Antibody variants against an ankyrin repeat domain-containing protein

The target is an ankyrin repeat domain-containing protein, or possibly one domain of it. Its site is a largely helical surface where acidic side chains surround several leucines and a few basic residues.

Target sequence: MTDSDLTGLRERAANGDSDAIDELVELAGERGDLAELRRLSDGGSATATDQLIELAGELGDMAELRRLSDDGNATATDQLIELATEKGDLGELRRLADGGNVTAAEQLAELAE

The binder is an antibody Fv with this starting sequence: VH: QVQLQESGPGLVKPSETLSLTCTVSGFSVSKNNLHWVRQAPGKGLEWLGVIGNRGKTFYNTPFTSRLTISVDTSKNQFSLKLSSVTAADTAVYYCARADGVALDHWGQGTLVTVSS VL: EIVLTQSPDFQSVTPKEKVTITCRASQSVESSLHWYQQKPDQSPKLLIKHATTLESGIPSRFSGSGSGTDFTLTINSLEAEDAATYYCQQTVLFAFTFGQGTKLEIK

A model of the two together, with the target as the first chain:
């Protein structure tokens, strides 16, 4: 991918070209470009949001998942619960349970035993 | 207590494969992000790569054809293999754990010299 | 590739003085910028994560500031034990590159 090709791709994406947006997301995911994925996610790309969640889960980036969870993303919330359960993070599970999350409350009860 | 300890040969011949093992305690290799970083004598830090907590690897671009990072969950170890080494690969090699993305625990480092 | 350029490369410093070290990124790294201290013949040690958060066990004379492309590590009232090389690292884009380092020596 040349710099000229990337510039053209970004111009198309800025004009709402969904194929260009999807290409940028794929490139960002391959490069581990969290800032680019976040920009595309904030701009409304569901594909970028999914990739950001997947990469955050791989890297154990609880802060990124929490941010997305607090914005209402159910997939990010599920990933946050999974990581918190694997790590035994009772504080994170309690926070989610106090906010009304039934799955977090169930996991908290099992781990706190 | 979180601890990481590098081990492997201190001397490797040119064109051969450098192979190092990091033995960890106080945490599981399967639940953490594990990095390799090196430092040539008198030089700065150079990030080599990471293996994520779900097994996906990411390598620094110059090393993508020569570097392999892998885990052995049964021994609670992870390893580095760097093929086709030259004198430019002489360095102290560190293994490190990330808390999220910041490297909060480091091994003591092991010097590997590439020489005939 | 994100390049991190530190300033200065080297500084001879007097105890009890305030010292600042800068790190400039070639593109925005948001707040994903971390600082490490490396004393002679030792492993690096995490000082500050996410630009401003002091790592547990690190003396309060260390602080970090900045976001985007311009970052500063500050040592208030330098101590002799702070003679070391300091590195910044970005973690927004693989490879997670380090700056070239800033060496502080005591006058």
């Amino acid at each position: 991918m040349t710099d000229s090709d990337l510039t053209g791709l970004r111009e198309r994406a800025a004009n709402g070209d969904s194929d260009a947006i999807d290409e940028l997301v794929e490139l960002a995911g391959e490069r581990g470009d969290l800032a680019e994925l976040r920009r595309l996610s904030d701009g409304g790309s569901a594909t970028a949001t999914d990739q950001l969640i997947e990469l955050a889960g791989e890297l154990g980036d609880m802060a990124e998942l929490r941010r997305l969870s607090d914005d209402g993303n159910a997939t990010a919330t599920d990933q946050l619960i999974e990581l918190a359960t694997e790590k035994g993070d009772l504080g994170e599970l309690r926070r989610l349970a106090d906010g009304g999350n039934v799955t977090a409350a169930e996991q908290l009860a099992e781990l706190a035993e | 207590q979180v601890q990481l300890q590098e081990s492997g040969p201190g001397l490797v011949k040119p064109s051969e494969t450098l192979s190092l093992t990091c033995t960890v305690s106080g945490f599981s290799v399967s639940k953490n992000n594990l990095h390799w970083v090196r430092q040539a004598p008198g030089k700065g830090l150079e990030w080599l790569g990471v293996i994520g907590n779900r097994g996906k690897t990411f390598y620094n671009t110059p090393f993508t054809s020569r570097l392999t990072i892998s885990v052995d969950t049964s021994k609670n170890q992870f390893s580095l293999k760097l093929s086709s080494v030259t004198a430019a690969d002489t360095a102290v090699y560190y293994c490190a754990r990330a808390d999220g993305v910041a490297l909060d625990h480091w091994g003591q480092g092991t010097l590997v010299t590439v020489s005939s | 590739e994100i390049v991190l350029t530190q300033s200065p490369d080297f500084q001879s410093v007097t105890p009890k003085e305030k010292v600042t070290i800068t790190c400039r990124a070639s593109q925005s790294v948001e707040s994903s910028l971390h600082w490490y201290q490396q004393k002679p013949d030792q492993s690096p040690k995490l000082l500050i994560k996410h630009a401003t958060t002091l790592e547990s066990g690190i003396p309060s004379r260390f602080s970090g500031s900045g976001s985007g492309t311009d970052f500063t590590l500050t040592i208030n009232s330098l101590e002799a034990e702070d003679a070391a090389t300091y590195y910044c690292q970005q973690t927004v884009l693989f490879a997670f590159t380090f700056g070239q380092g800033t060496k502080l020596e005591i006058k």

Binder residues carry H: for the heavy chain or L: for the light chain, target residues have no prefix, and numbering is sequential along each chain. The site spans three stretches of the target: G29 to R38, E54 to E64, and Q79 to K87. All structures and effects described here are computed predictions, not measurements.

At the start, CDR-H2 gathers around E58, CDR-H1 reaches L59 and E86, and CDR-L3 lies along R31 to A35. Each variant is compared with the parent, meaning the best design up to that point.

Does the H:N53R variant gain or lose affinity for the target? It is predicted to gain affinity. In CDR-H2, the asparagine hydrogen-bonds to the backbone of G57 and E58. Arginine still engages both and is long enough to form a salt bridge with E86, while another bridge appears between H:D99 and K87. These charge pairs may account for the gain in this parent, and H:N53R is carried forward.

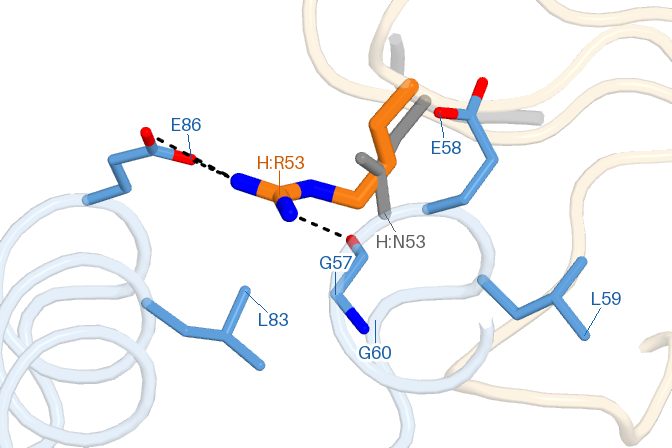
H:N53R, with the old side chain in gray, the new one in orange, and target residues including G57, E58 and E86 in blue. The close-ups each come from a single predicted structure, whose polar contacts are dashed; the discussion ignores those that don't recur across predictions.

Is binding enhanced by H:K31R+H:G52R? No, predicted binding is greatly diminished, and the parent stays. In the parent, H:K31 of CDR-H1 pairs with E86, and H:G52 of CDR-H2 just grazes E58. The variant cannot be placed reliably on the target, so its contacts are unknown. An arginine may not fit where glycine sits so near the target, but the effects of the two substitutions cannot be separated.

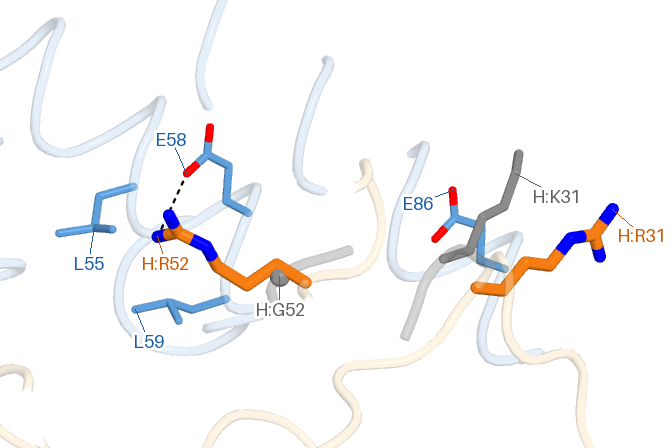
H:K31R+H:G52R with target residues L55, E58, L59 and E86.

Might the L:V92L variant be expected to bind more poorly? Yes, poorer binding is expected. The valine in CDR-L3 rests against L34 and A35 and shares a backbone hydrogen bond with L34. Leucine only brushes this patch, and nearby L:F94 loses its backbone bond to R31. The longer side chain seems to disturb the close fit of the loop, and valine is retained.

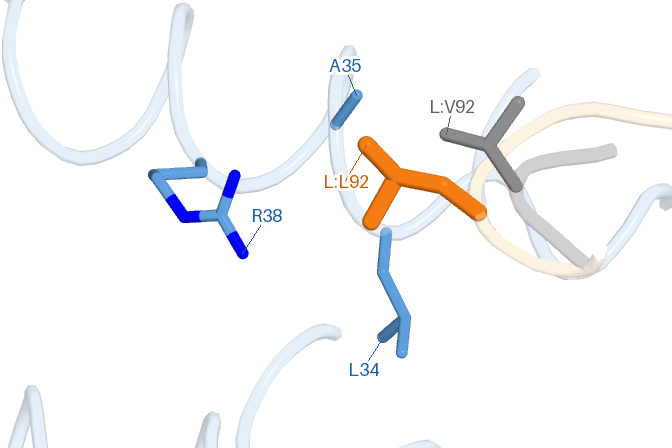
L:V92L with target residues L34, A35 and R38.

Does H:R54F+L:S32Y leave the antibody binding better or worse than the parent? Better, by prediction. In CDR-H2, phenylalanine gives up the arginine's hydrogen bond to Q79 and salt bridge with E82 but stays against G57 and E58. In CDR-L1, a serine with no lasting contact becomes a tyrosine that lies against L34 and hydrogen-bonds to D61, although CDR-L3 loses some packing at A35 and R31. The tyrosine's added reach is a plausible benefit, but this comparison tests only the pair. Both substitutions join the parent.

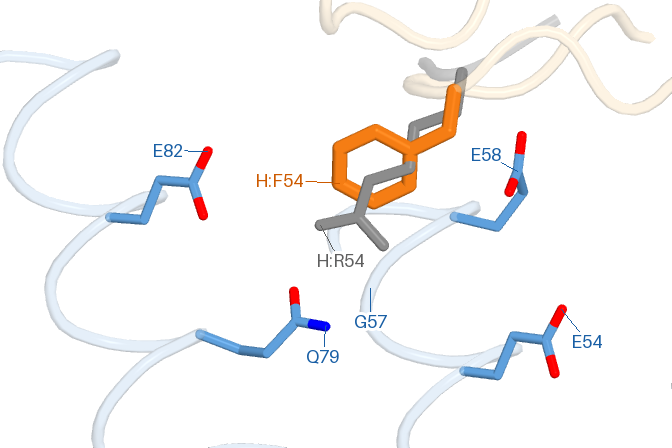
H:R54F with target residues including G57, E58, Q79 and E82.

Is affinity gained or lost with H:K56H+L:F94Y? A large loss is predicted, and neither substitution is kept. Histidine in CDR-H2 preserves the lysine's contacts with E58 and adds a hydrogen bond to it. Tyrosine in CDR-L3 preserves the phenylalanine's contacts with R31 and G32 but no longer meets L59. Losing that nonpolar contact could be costly, although this variant alone cannot assign the blame.

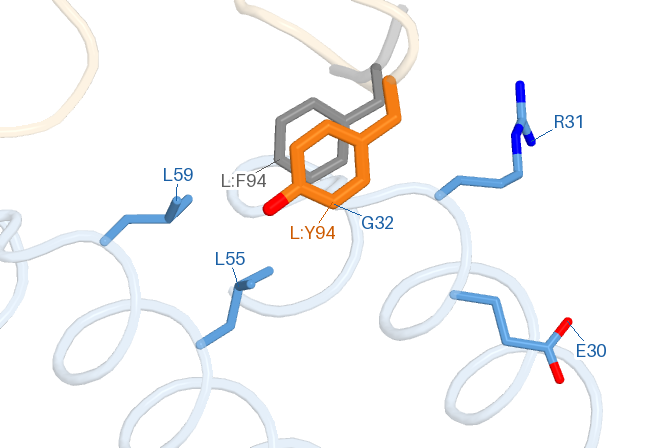
L:F94Y with target residues including R31, G32 and L59.

Does L:F94Y on its own enhance binding? No, modelled binding is greatly diminished. The parent's phenylalanine nestles among R31, G32 and L59, whereas the tyrosine variant has no dependable bound structure. One added hydroxyl is thus enough for a large loss without H:K56H. A likely reason is that this spot offers the polar group neither room nor a hydrogen-bond partner. L:F94 stays.

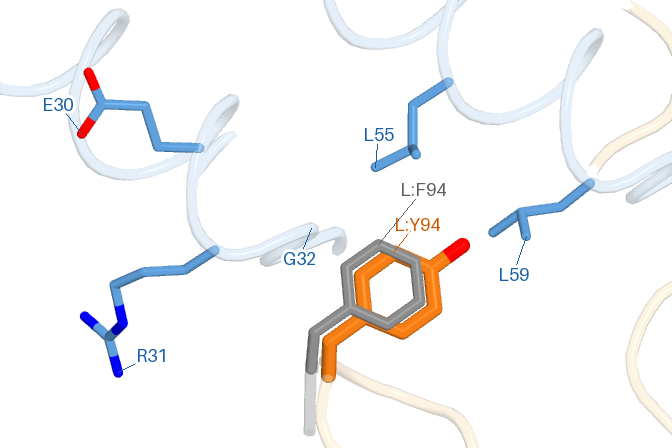
L:F94Y with target residues E30, R31, G32, L55 and L59.

Should H:N32E be expected to weaken binding? Yes, weaker binding is expected, so the asparagine remains. Neither side chain at this CDR-H1 position touches the target consistently, and the contacts do not explain the result. An effect on loop shape, or an extra negative charge near an acidic target, is only a possibility.

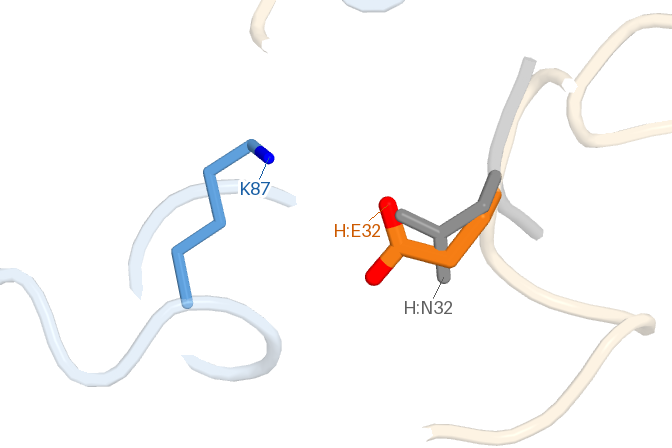
H:N32E with target residue K87.

Is binding better or worse than the parent's after H:G100D? It is predicted to be better. The glycine in CDR-H3 only skims L59, G60 and D61, while aspartate lies against M62 and hydrogen-bonds to its backbone. Next door, H:V101 shifts from L59 to D61, and H:N33 moves its hydrogen bond from the backbone of L59 to that of E58. The new contacts apparently outweigh the repulsion expected from nearby D61. H:G100D is carried forward.

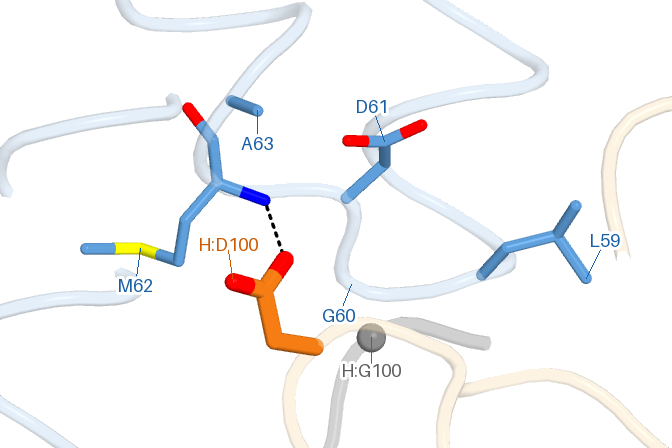
H:G100D with target residues L59 through A63.

Does the L:L93Y variant gain or lose affinity? Its predicted affinity falls sharply. Leucine at this CDR-L3 position touches both R31 and D33, and tyrosine keeps only D33. The ring may fit poorly along this stretch, though one lost contact hardly explains so large a drop. The leucine is kept.

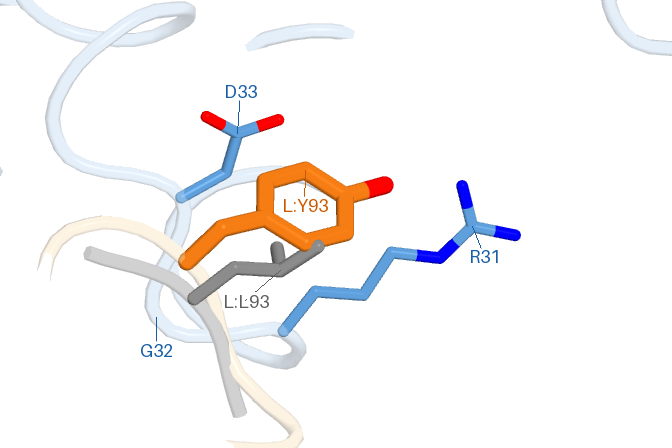
L:L93Y with target residues R31, G32 and D33.

Is binding enhanced by H:G55K+L:Y32N? No, computed binding is much diminished, and the parent stands. There, the backbone of H:G55 in CDR-H2 bonds to E58, and L:Y32 contacts L34 and D61. The variant sits differently on the target, with the backbone of H:K55 bonded to E106 and L:N32 against G99, both outside the original site. Losing a glycine may strain the heavy-chain turn, and losing the ring may loosen the light chain; either or both could be responsible.

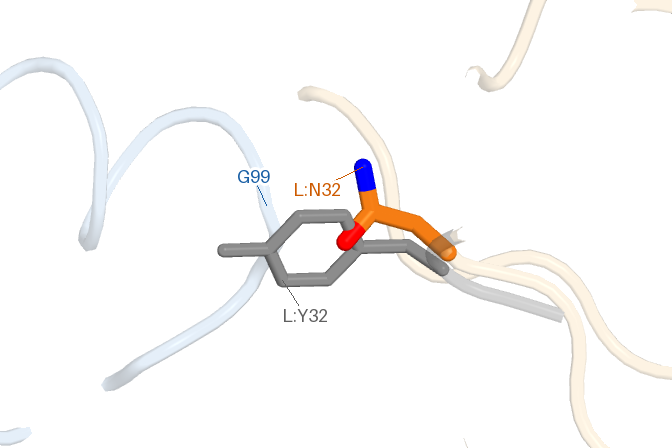
L:Y32N with target residue G99, the old binder laid onto the new pose.

Might the H:D99E variant bind more poorly? No, predicted binding is similar. Aspartate in CDR-H3 forms a salt bridge with K87, and glutamate keeps it while adding some packing against the same lysine. The flexible partner seems to accept an acid of either length. With no clear gain, H:D99 stays.

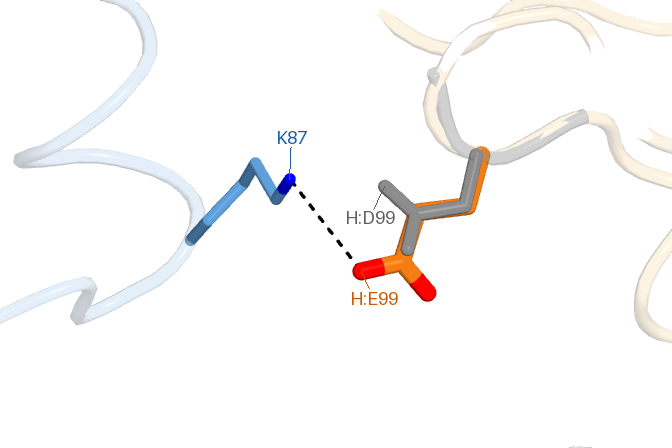
H:D99E with target residue K87.

Does H:G52D+H:R53N leave binding better or worse than in the parent? Far worse, by prediction, and the pair is dropped. In the parent, H:G52 lies at the edge of E58, and H:R53 engages G57, E58, L83 and E86. No trustworthy complex emerges for the variant. Aspartate could crowd and repel E58, and asparagine cannot form a salt bridge with E86, but the pair does not distinguish these explanations.

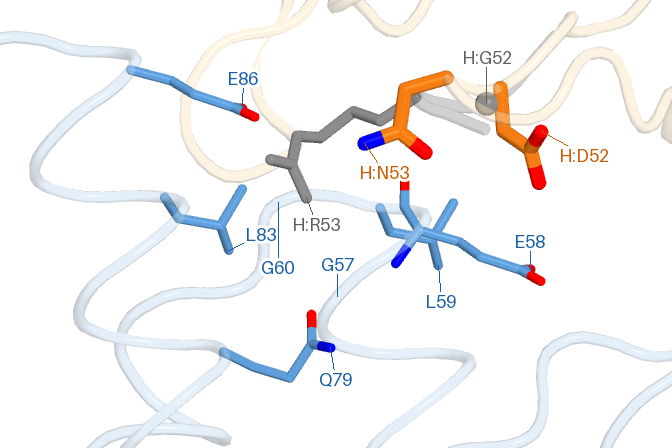
H:G52D+H:R53N with target residues including G57, E58, L83 and E86.

Does H:R53N alone gain or lose affinity? Neither; predicted affinity is about unchanged, and the parent keeps arginine. Asparagine loses the E86 bridge but holds the contacts with G57, E58 and L83, while H:K31 and H:F54 pick up packing against E82. The earlier advantage of arginine therefore seems to depend on the rest of the interface, which has since changed. This result also points to H:G52D as the likely problem in the preceding pair.

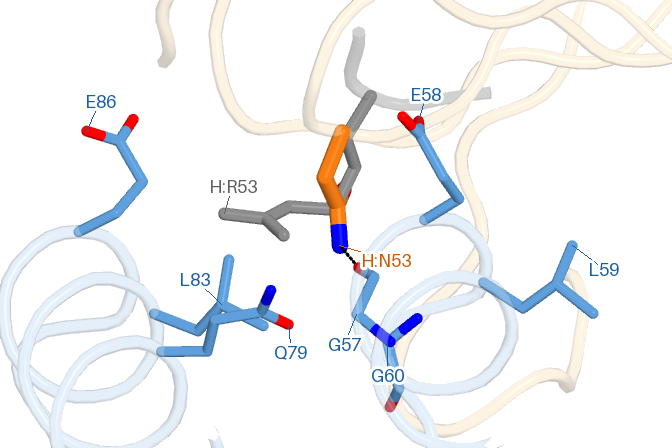
H:R53N with target residues including G57, E58, L83 and E86.

Is binding enhanced by the H:V101K variant? Yes, it is predicted to be enhanced. Valine in CDR-H3 touches D61 but cannot balance its charge. Lysine forms a salt bridge with D61 and also lies against L59. A positive charge plausibly suits a spot where D61 and H:D100 are close together, enough to offset the loss of the backbone bond from L:V92 to L34 and the contact of L:L93 with R31. H:V101K enters the parent.

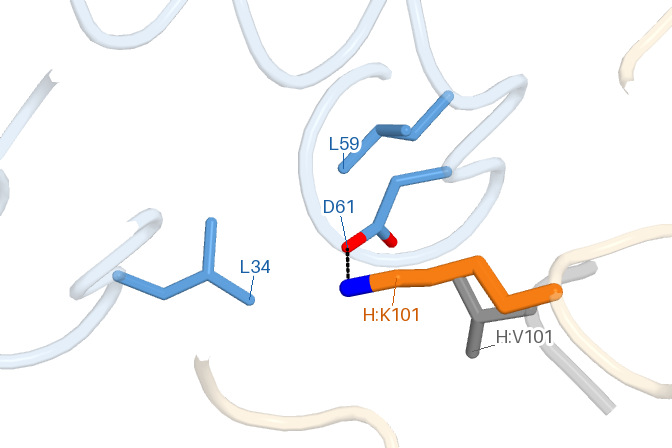
H:V101K with target residues L34, L59 and D61.

Might L:Y32L be expected to bind more poorly? Yes, poorer binding is expected. Tyrosine in CDR-L1 lies against L34 and D61 and hydrogen-bonds to the latter, whereas leucine makes no sustained contact. Hydrophobic character alone appears insufficient here, and the ring's reach, its hydroxyl or both probably matter. The tyrosine is retained.

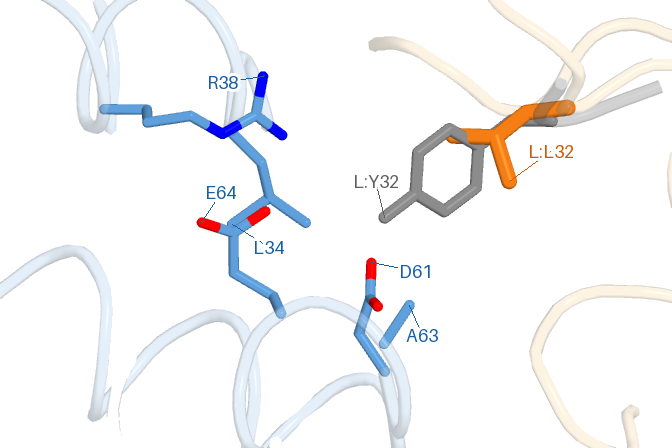
L:Y32L with target residues including L34, R38 and D61.

Does H:F54Y leave the antibody binding better or worse than the parent? Neither; modelled binding looks about equal. Both rings rest against G57 and E58, and the backbone bond from this CDR-H2 position to E58 persists. The hydroxyl adds a hydrogen bond to E82, which may do little more than replace bonds to water. Phenylalanine stays.

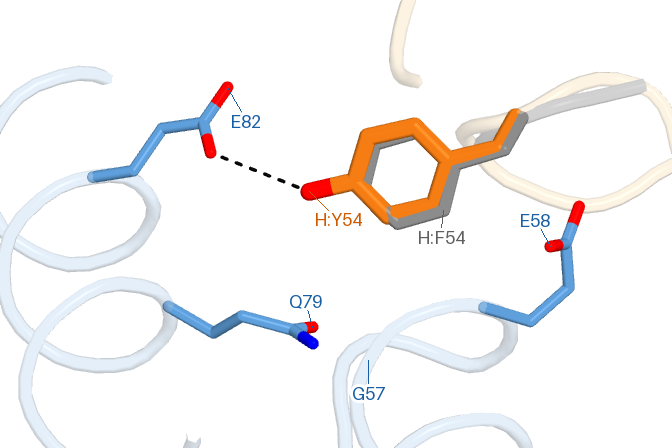
H:F54Y with target residues G57, E58, Q79 and E82.

Does the L:F96M variant gain or lose affinity? It is predicted to lose a great deal and is not kept. This CDR-L3 phenylalanine makes only glancing contact with L59, and methionine makes no steady contact at all. Around it, however, both H:K101 and L:F94 come away from L59, and L:F94 loses its backbone bond to R31. The ring probably supports neighbors that touch the target more directly.

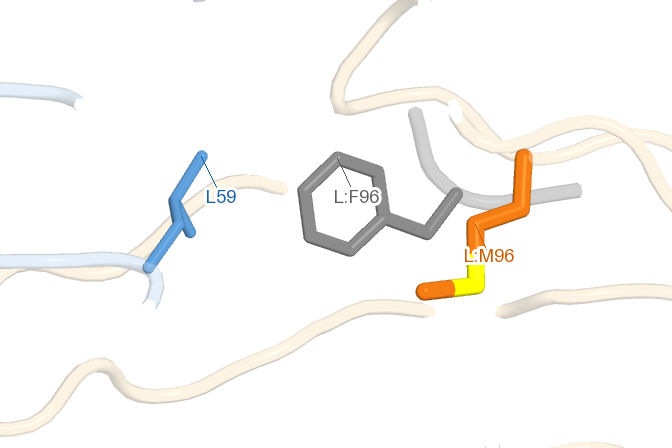
L:F96M with target residue L59.

The best design overall is H:N53R+H:R54F+H:G100D+H:V101K+L:S32Y. It is predicted to bind far better than the starting design, and its interface is modelled with confidence.

Its sequence is: VH: QVQLQESGPGLVKPSETLSLTCTVSGFSVSKNNLHWVRQAPGKGLEWLGVIGRFGKTFYNTPFTSRLTISVDTSKNQFSLKLSSVTAADTAVYYCARADDKALDHWGQGTLVTVSS VL: EIVLTQSPDFQSVTPKEKVTITCRASQSVESYLHWYQQKPDQSPKLLIKHATTLESGIPSRFSGSGSGTDFTLTINSLEAEDAATYYCQQTVLFAFTFGQGTKLEIK

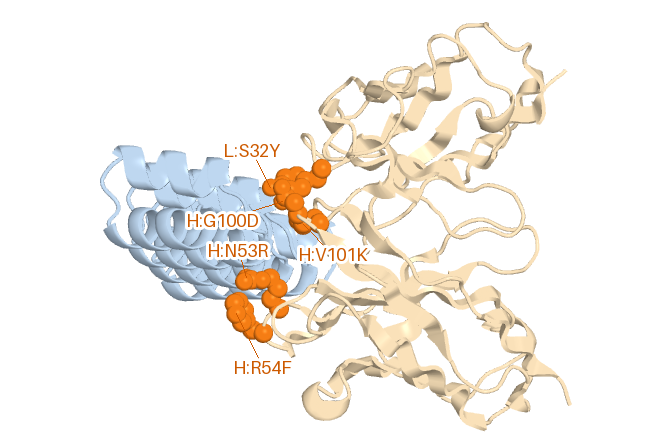
The whole final complex, with the target in pale blue, the binder in pale orange, and side chains that differ from the start as orange spheres.

The predictions favor a binder that holds E58 with the backbone of H:53 to H:56 and covers L59 with side chains, including H:N33, H:F58 and L:F94. Within CDR-H2, either phenylalanine or tyrosine serves at H:54, and arginine at H:53 reaches E86, although asparagine does about as well in a later parent. Glycine is the safest choice at H:52 and H:55, with the caveat that their replacements appear only in pairs.

Around that center, the predictions favor an acid of either length at H:99 facing K87, aspartate at H:100 for the M62 backbone, lysine at H:101 for D61, and tyrosine at L:32 spanning L34 and D61. They disfavor glutamate at H:32 and leucine at L:32. In CDR-L3 they favor keeping L:V92, L:L93, L:F94 and L:F96, since added bulk at the first two, a hydroxyl at the third and loss of the ring at the fourth each lower predicted binding.